Interviewer: What surface of the target does this nanobody cover?

Designer: A helical face and the neighbouring strand edge of a RelE/ParE family toxin from a type II toxin-antitoxin system. Nothing here is measured: the structures and the effects on binding are all computed predictions.

Interviewer: The target sequence is: MAWHVELIPDAEAELLSLPPDMCARFLHIAEMLAEFGPQRVGMPHVRPLEGKLWEIRMTGWDGIARAIYVTRTGQRLVVLHVFVKKTQKTPRRAIETAVARMKED

The starting nanobody is: EVQLLESGGGEVQPGGSLRLSCAASGFTISDDIFHWYRQAPGKQREWVSTIMSNGSTHYAESVKGRFTISRDNAKNTLYLQMSSLRAEDTAVYYCARVTLGGTLETVWGQGTLVTVKP

Structure prediction before any mutation:
């Protein structure tokens, strides 16, 4: 049973603004998520953050990027926020942005 | 109906070259995002290369410097130029078209077999 990977407009714009290698890595992981679902994909590609939020991990030679998502009914994976980070830890501001967008969705 | 058809696979000796083609029908190649993936027997499908809508190209570390993804909008065709081929490059190669705009959608080709003989 396939999952539907969705990006809210703000997240799609953020994705397209990433360094291109990070965007390509996101698209690869998103395809796995669509085919197998988030439970089967698992680490190292996705991990829980807090509450209902999860993150997609795009790590490459040129840096670190993350996409924060929530799952919704109907096997929908909704990407709320995409960003570049300097460290392995997800910043509080990114989580707050995703929470705010989750409430709007 | 959107369809992708790969061709150009075959047997090659180590160090050799092949060019794979992916002919698109049912749409015009322009601003779409395209991948090449490959799958060796008994292994998970592996990302090989991506060409983004703006024309930028990206490669898995295992193929960087040896493979080149490109597209020819006039021929409605995506290519993967492979050189310095190795035994570990043996796989079925798939092209895929990705569409954004709310829901991410992917169309896959049926694949073309590349065999690099030891």
């Amino acid at each position: 049973m396939a999952w539907h990977v969705e990006l809210i407009p703000d997240a799609e714009a953020e994705l397209l603004s990433l360094p291109p290698d990070m965007c390509a890595r996101f698209l690869h992981i998103a395809e796995m998520l669509a085919e197998f679902g988030p439970q089967r994909v698992g680490m190292p590609h996705v991990r829980p953050l807090e509450g209902k939020l999860w993150e997609i991990r795009m790590t490459g030679w040129d840096g670190i990027a993350r996409a924060i998502y929530v799952t919704r009914t109907g096997q929908r994976l909704v990407v709320l926020h995409v960003f570049v980070k300097k460290t392995q830890k997800t910043p509080r501001r990114a989580i707050e942005t995703a929470v705010a967008r989750m409430k709007e969705d | 109906e959107v369809q992708l058809l790969e061709s150009g696979g075959g047997e090659v000796q180590p160090g050799g070259s092949l060019r794979l083609s992916c002919a698109a029908s049912g749409f015009t190649i322009s601003d779409d995002i395209f991948h090449w993936y490959r799958q060796a027997p008994g292994k998970q499908r592996e990302w090989v290369s991506t060409i983004m809508s703006n024309g930028s190209t990206h490669y898995a570390e295992s193929v960087k410097g040896r493979f080149t993804i490109s597209r020819d909008n006039a021929k409605n065709t995506l290519y993967l130029q492979m050189s310095s081929l190795r035994a570990e490059d043996t796989a079925v190669y798939y092209c895929a078209r990705v569409t954004l705009g709310g829901t991410l959608e992917t169309v896959w080709g049926q694949g073309t077999l590349v065999t690099v003989k030891p």

Numbering runs sequentially along each chain, without an antibody scheme. How do they meet?

Designer: The binder's CDR1 rests on target L27, and CDR2 covers the patch around target P20 and A24. Framework residues reach target H28, E31 and E35, while CDR3 pairs with the target strand at V5 and L7. Each mutant is made from, and compared with, the template, meaning the best design so far.

Interviewer: Tell me if T50G compromises binding.

Designer: Yes, predicted binding is compromised. T50, in CDR2, sits against target A24. Glycine removes that side chain, possibly leaving a gap, and the mutant has no reliable placement on the target.

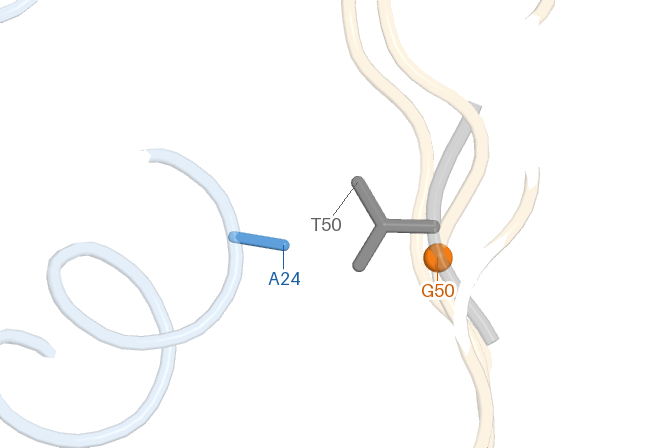
T50G beside target A24, with the old side chain in gray, the new residue in orange and the target in blue. Each close-up shows one of several predicted models, with close polar atoms joined by dashes; the description keeps to bonds found in a majority of the models.

Interviewer: Is T103H likely to be harmful?

Designer: No, likely neutral, so the template stays. In CDR3, T103 only grazes target H4, V5 and E6. Histidine packs against E6, and binder L104 gains target A30, but hydrogen bonds from binder Y37 to target H28 and binder G101 to target E12 disappear. The changes may cancel.

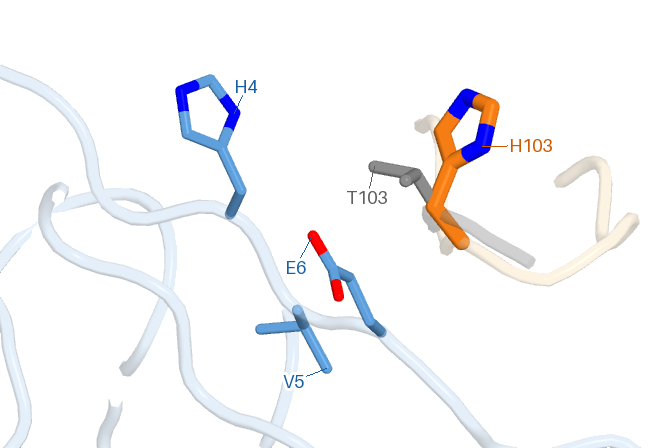
T103H beside target H4, V5 and E6.

Interviewer: Does T50A show enhanced affinity over the template?

Designer: No, predicted affinity is diminished, and the docking becomes uncertain. Alanine's methyl may be too small to replace threonine against target A24.

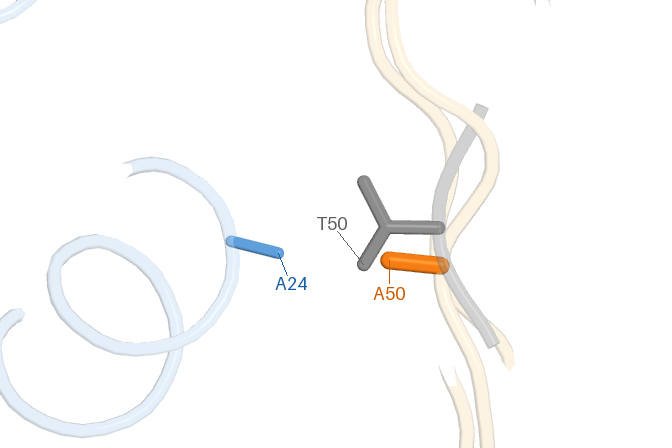
T50A beside target A24.

Interviewer: Does T50S hurt binding?

Designer: Yes, it is predicted to, and no dependable complex emerges. Serine keeps threonine's hydroxyl but lacks its methyl. Taken with glycine and alanine, this suggests that threonine's fuller shape matters against target A24.

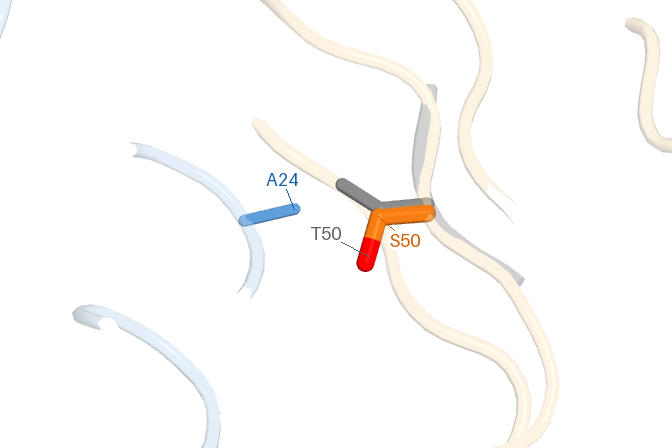
T50S beside target A24.

Interviewer: What happens to affinity when T103N is introduced?

Designer: Computed affinity falls, and the binder has no settled position. Threonine's faint contacts with the target strand don't explain this, especially since histidine is tolerated.

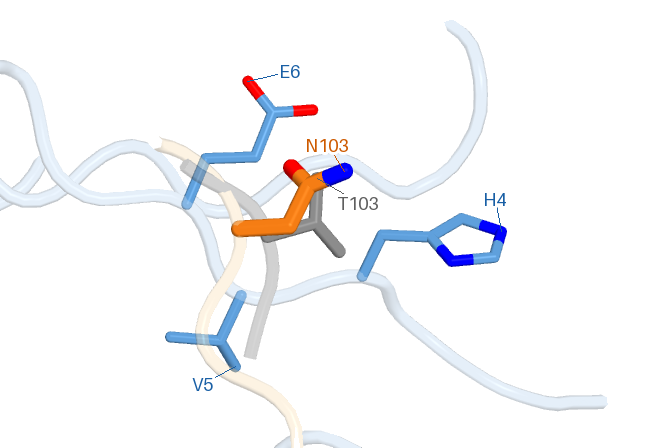
T103N beside target H4, V5 and E6.

Interviewer: Is L104F expected to keep, gain or lose binding?

Designer: It is likely to lose some. L104, in CDR3, makes a backbone hydrogen bond with target V5 and also packs against it. Phenylalanine is still hydrophobic, but the mutant cannot be placed with confidence, so its rigid ring may fit poorly between the target's strand and helix.

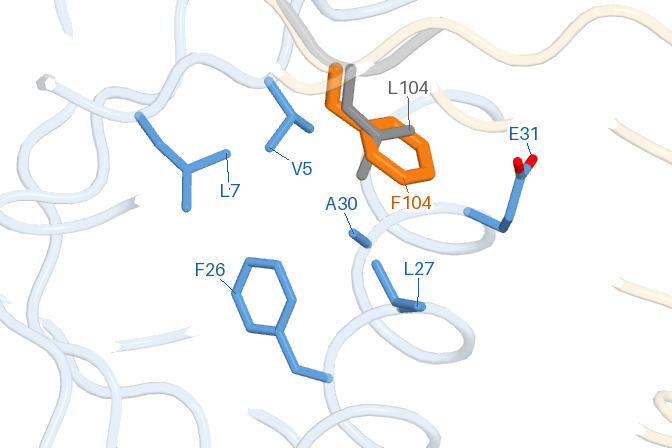
L104F among target V5, L7, F26, L27, A30 and E31.

Interviewer: Tell me if L100Y compromises binding.

Designer: Yes, severely, in the prediction. L100, in CDR3, brushes target L7, E12, L15, L16 and L27. Tyrosine yields no trustworthy arrangement, perhaps because this largely nonpolar spot cannot accommodate a bulky ring with a polar tip.

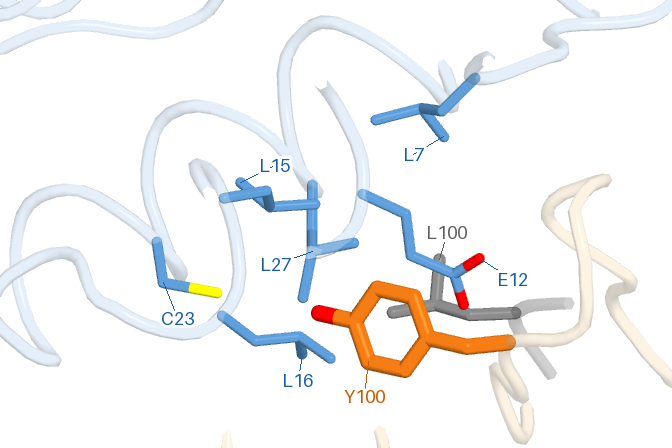
L100Y among target L7, E12, L15, L16, C23 and L27.

Interviewer: Is L104D likely to be harmful?

Designer: Yes, likely very harmful, with no clear binding mode. Aspartate could in principle keep the backbone bond to target V5, but it puts a charge where leucine provides nonpolar packing. Stripping water from that charge is probably costly.

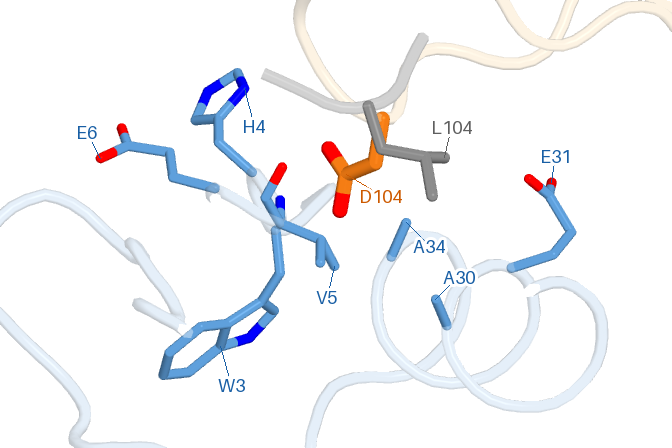
L104D laid onto the template's pose, near target V5, A30 and E31.

Interviewer: Does T106R show enhanced affinity over the template?

Designer: No, modelled affinity is greatly diminished. T106, in CDR3, lies against target E31 and hydrogen-bonds to it. Arginine offers a complementary charge, yet the docking is unreliable. It may be too long for a spot that suits a short hydroxyl side chain.

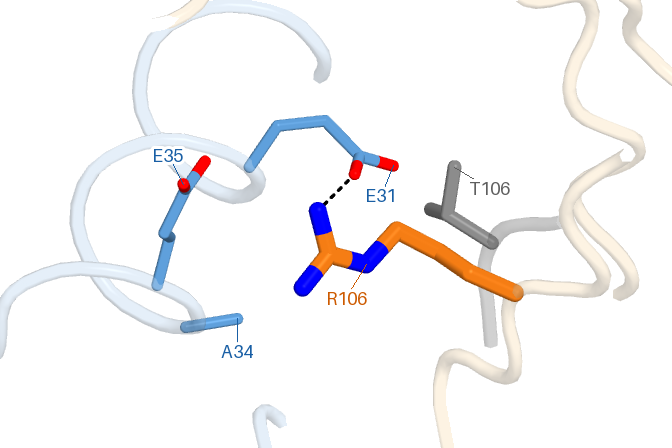
T106R beside target E31, A34 and E35.

Interviewer: Does L104R hurt binding?

Designer: Yes, it is predicted to hurt badly. Leucine's fit against target V5 gives way to an uncertain placement. Both charges fare poorly here, which suggests a need for a nonpolar side chain.

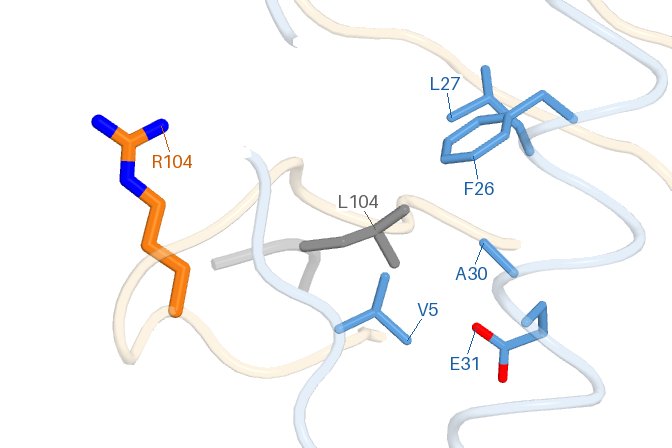
L104R laid onto the template's pose, near target V5, F26, L27, A30 and E31.

Interviewer: What happens to affinity with H58V?

Designer: Predicted affinity rises sharply, and this mutant becomes the template. At this CDR2 position, valine covers target P20, D21 and A24 just as histidine does, while binder M52 now reaches P20 and A24 too. A compact hydrophobic side chain may let the loop sit more snugly at the start of the target helix.

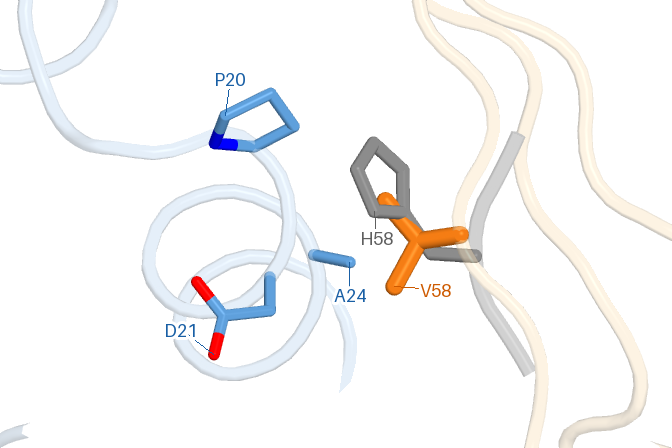
H58V beside target P20, D21 and A24.

Interviewer: Is the mutant with M52S, G102K and T106R expected to keep, gain or lose binding?

Designer: It is likely to lose a great deal, and no convincing complex forms. In the template, M52 lies on target P20, C23 and A24, G102 pairs with the backbone of target L7, and T106 bonds to target E31. Serine offers less packing, and lysine restricts a flexible backbone. T106R is already damaging alone in the starting design, so the others' share is unknown.

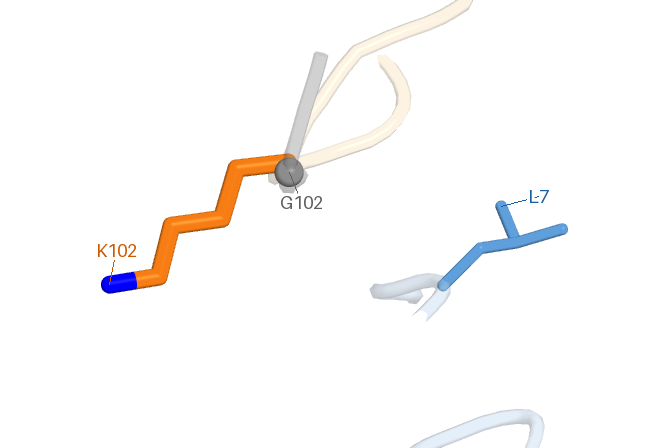
G102K beside target L7.

Interviewer: Tell me if T50V, V58Y and L100I together compromise binding.

Designer: Yes, predicted binding is heavily compromised. V50 only skims target A24, like threonine in this template. Y58 gains a hydrogen bond to the backbone of target D21 but leaves A24, and I100 keeps target E12 but leaves L16. Elsewhere, binder R45 gains salt bridges to target E31 and E35, while binder Y37 loses its bond to target H28 and binder M52 slips off target P20. Lost nonpolar packing may outweigh the polar gains, but no single substitution can be blamed.

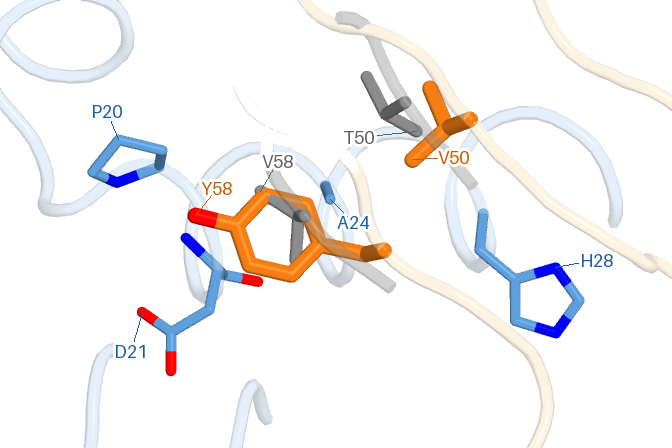
V58Y and T50V near target P20, D21, A24 and H28.

Interviewer: Is combining M52F, V58N and G102V likely to be harmful?

Designer: Yes, likely very harmful, and the binder's position is left unresolved. Around target P20 and A24, a rigid ring replaces flexible methionine and a polar amide replaces valine. Beside target L7, a branched residue replaces glycine. Any of these could disturb the fit.

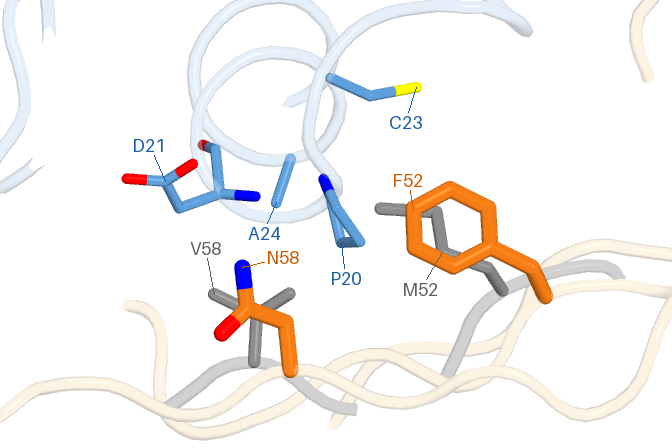
M52F and V58N near target P20, D21, C23 and A24.

Interviewer: Does L104I show enhanced affinity over the template?

Designer: Yes, computed affinity is enhanced, and the substitution is carried forward with H58V. Isoleucine keeps the backbone bond to target V5 and adds packing against V5, L7 and F26, although binder M52 lets go of target P20 and A24. Size and hydrophobicity hardly change, so branching nearer the backbone probably suits this groove and its strand pairing.

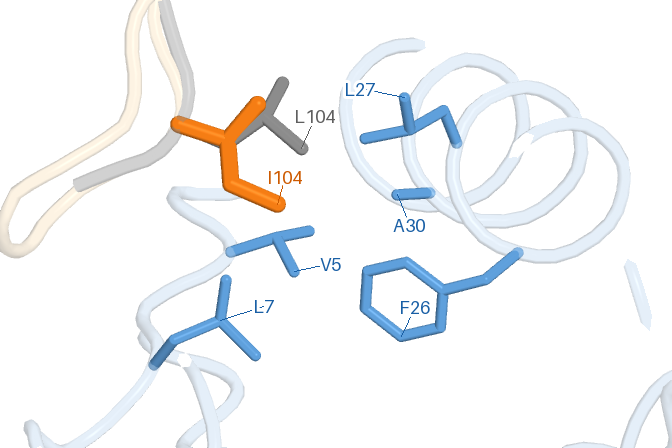
L104I among target V5, L7, F26, L27 and A30.

Interviewer: Do S56H, L100D and T106V together hurt binding?

Designer: Yes, greatly, by prediction. In CDR2, H56 touches target P20 as serine does. D100 loses leucine's hold on target E12 and L16, plausibly because E12 repels it. V106 still meets target E31 but has no hydroxyl to bond with it. Binder H35 and Y37 bond to E31 instead, with Y37 leaving target H28 and binder T50 leaving target A24. The individual effects cannot be separated.

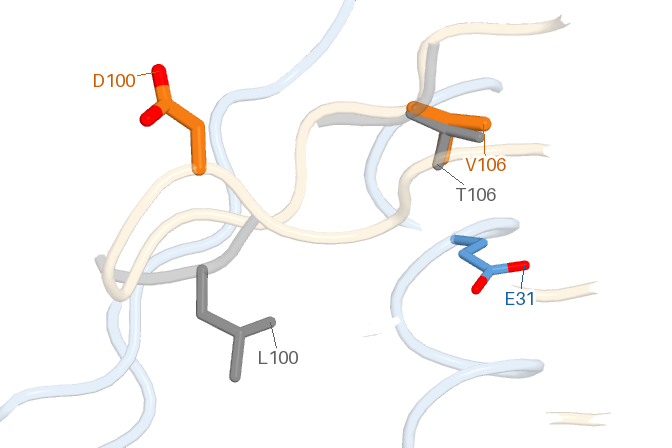
L100D and T106V with target E31, the template laid onto the mutant's pose.

Interviewer: What happens to affinity when D32E, M52L and T103R are introduced?

Designer: Predicted affinity rises, and all three enter the template. Where threonine hardly meets the strand, R103 packs against target H4 and E6 and forms a salt bridge with E6, despite the like charge of target R76 nearby. L52 keeps target C23 and adds P20, and the backbone of binder G102 gains a bond to target E12. Position 32, in CDR1, makes no lasting contact either way. The contacts point to R103 and L52, but neither is tested alone.

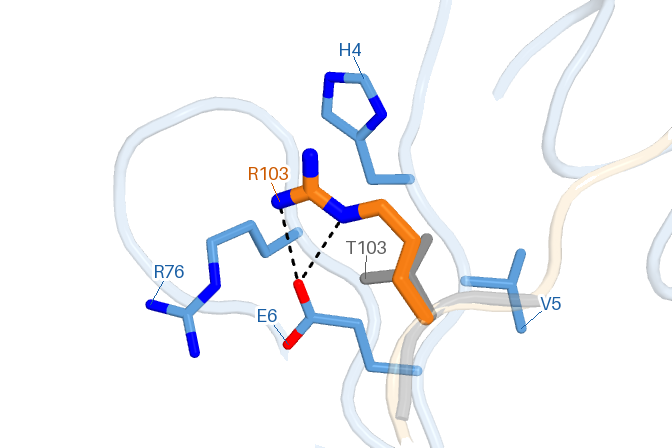
T103R beside target H4, V5, E6 and R76.

Interviewer: Is F34L expected to keep, gain or lose binding?

Designer: It is likely to keep it, and the template is unchanged. Neither side chain at this CDR1 position consistently reaches the target. Binder T50 loses its packing against target A24, at no evident cost here.

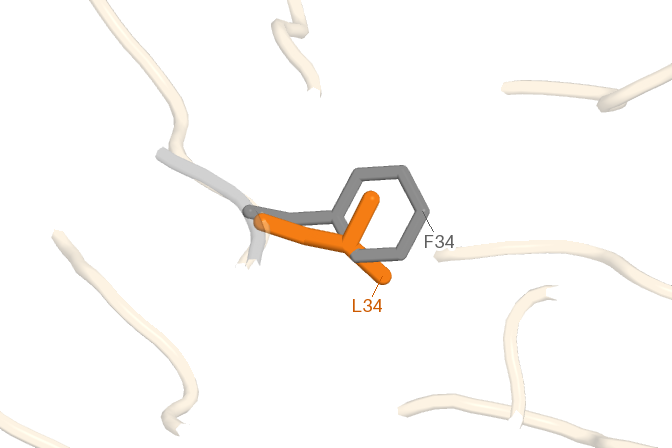
F34L, with no target residue close enough to be drawn.

Interviewer: Tell me if G101H compromises binding.

Designer: No, modelled binding is intact, though no better, so glycine stays. In CDR3, the G101 backbone hydrogen-bonds to target E12, whereas histidine merely brushes it. That bond appears dispensable in this template.

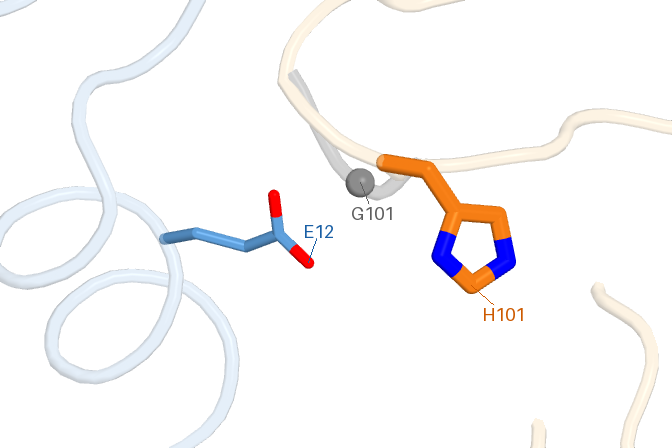
G101H beside target E12.

Interviewer: Which design comes out best overall?

Designer: The one with D32E, M52L, H58V, T103R and L104I. It is predicted to bind far better than the start, with a confidently modelled interface.

Its sequence is: EVQLLESGGGEVQPGGSLRLSCAASGFTISDEIFHWYRQAPGKQREWVSTILSNGSTVYAESVKGRFTISRDNAKNTLYLQMSSLRAEDTAVYYCARVTLGGRIETVWGQGTLVTVKP

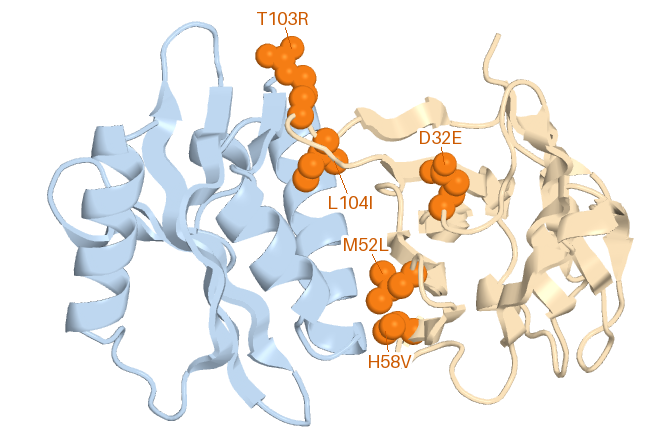
The final complex, with the target pale blue, the binder pale orange and the side chains that differ from the start as orange spheres.

Interviewer: So what does this target want from a binder?

Designer: The predictions favor compact aliphatic side chains in two places: valine at binder position 58, over target P20, D21 and A24, and isoleucine at binder position 104, against target V5, L7 and F26. Each improves the design as a single substitution. Binder L52, on target P20 and C23, and binder R103, paired with target E6, are supported only as part of a combination.

They also favor keeping binder T50 against target A24, binder L100 on target E12 and L16, and binder T106 bonded to target E31. The backbones of binder G102 and I104 hold the target strand. Binder I33 covers target L27, and framework Y37, R45, W47 and W108 line the target helix at H28, E31 and E35, though these binder positions are never varied.

They disfavor shrinking binder position 50, placing a charge or phenylalanine at 104, and using tyrosine at 100, asparagine at 103 or arginine at 106. Acidic target residues nearby are not reason enough to add a positive charge: the side chain apparently has to fit the space as well.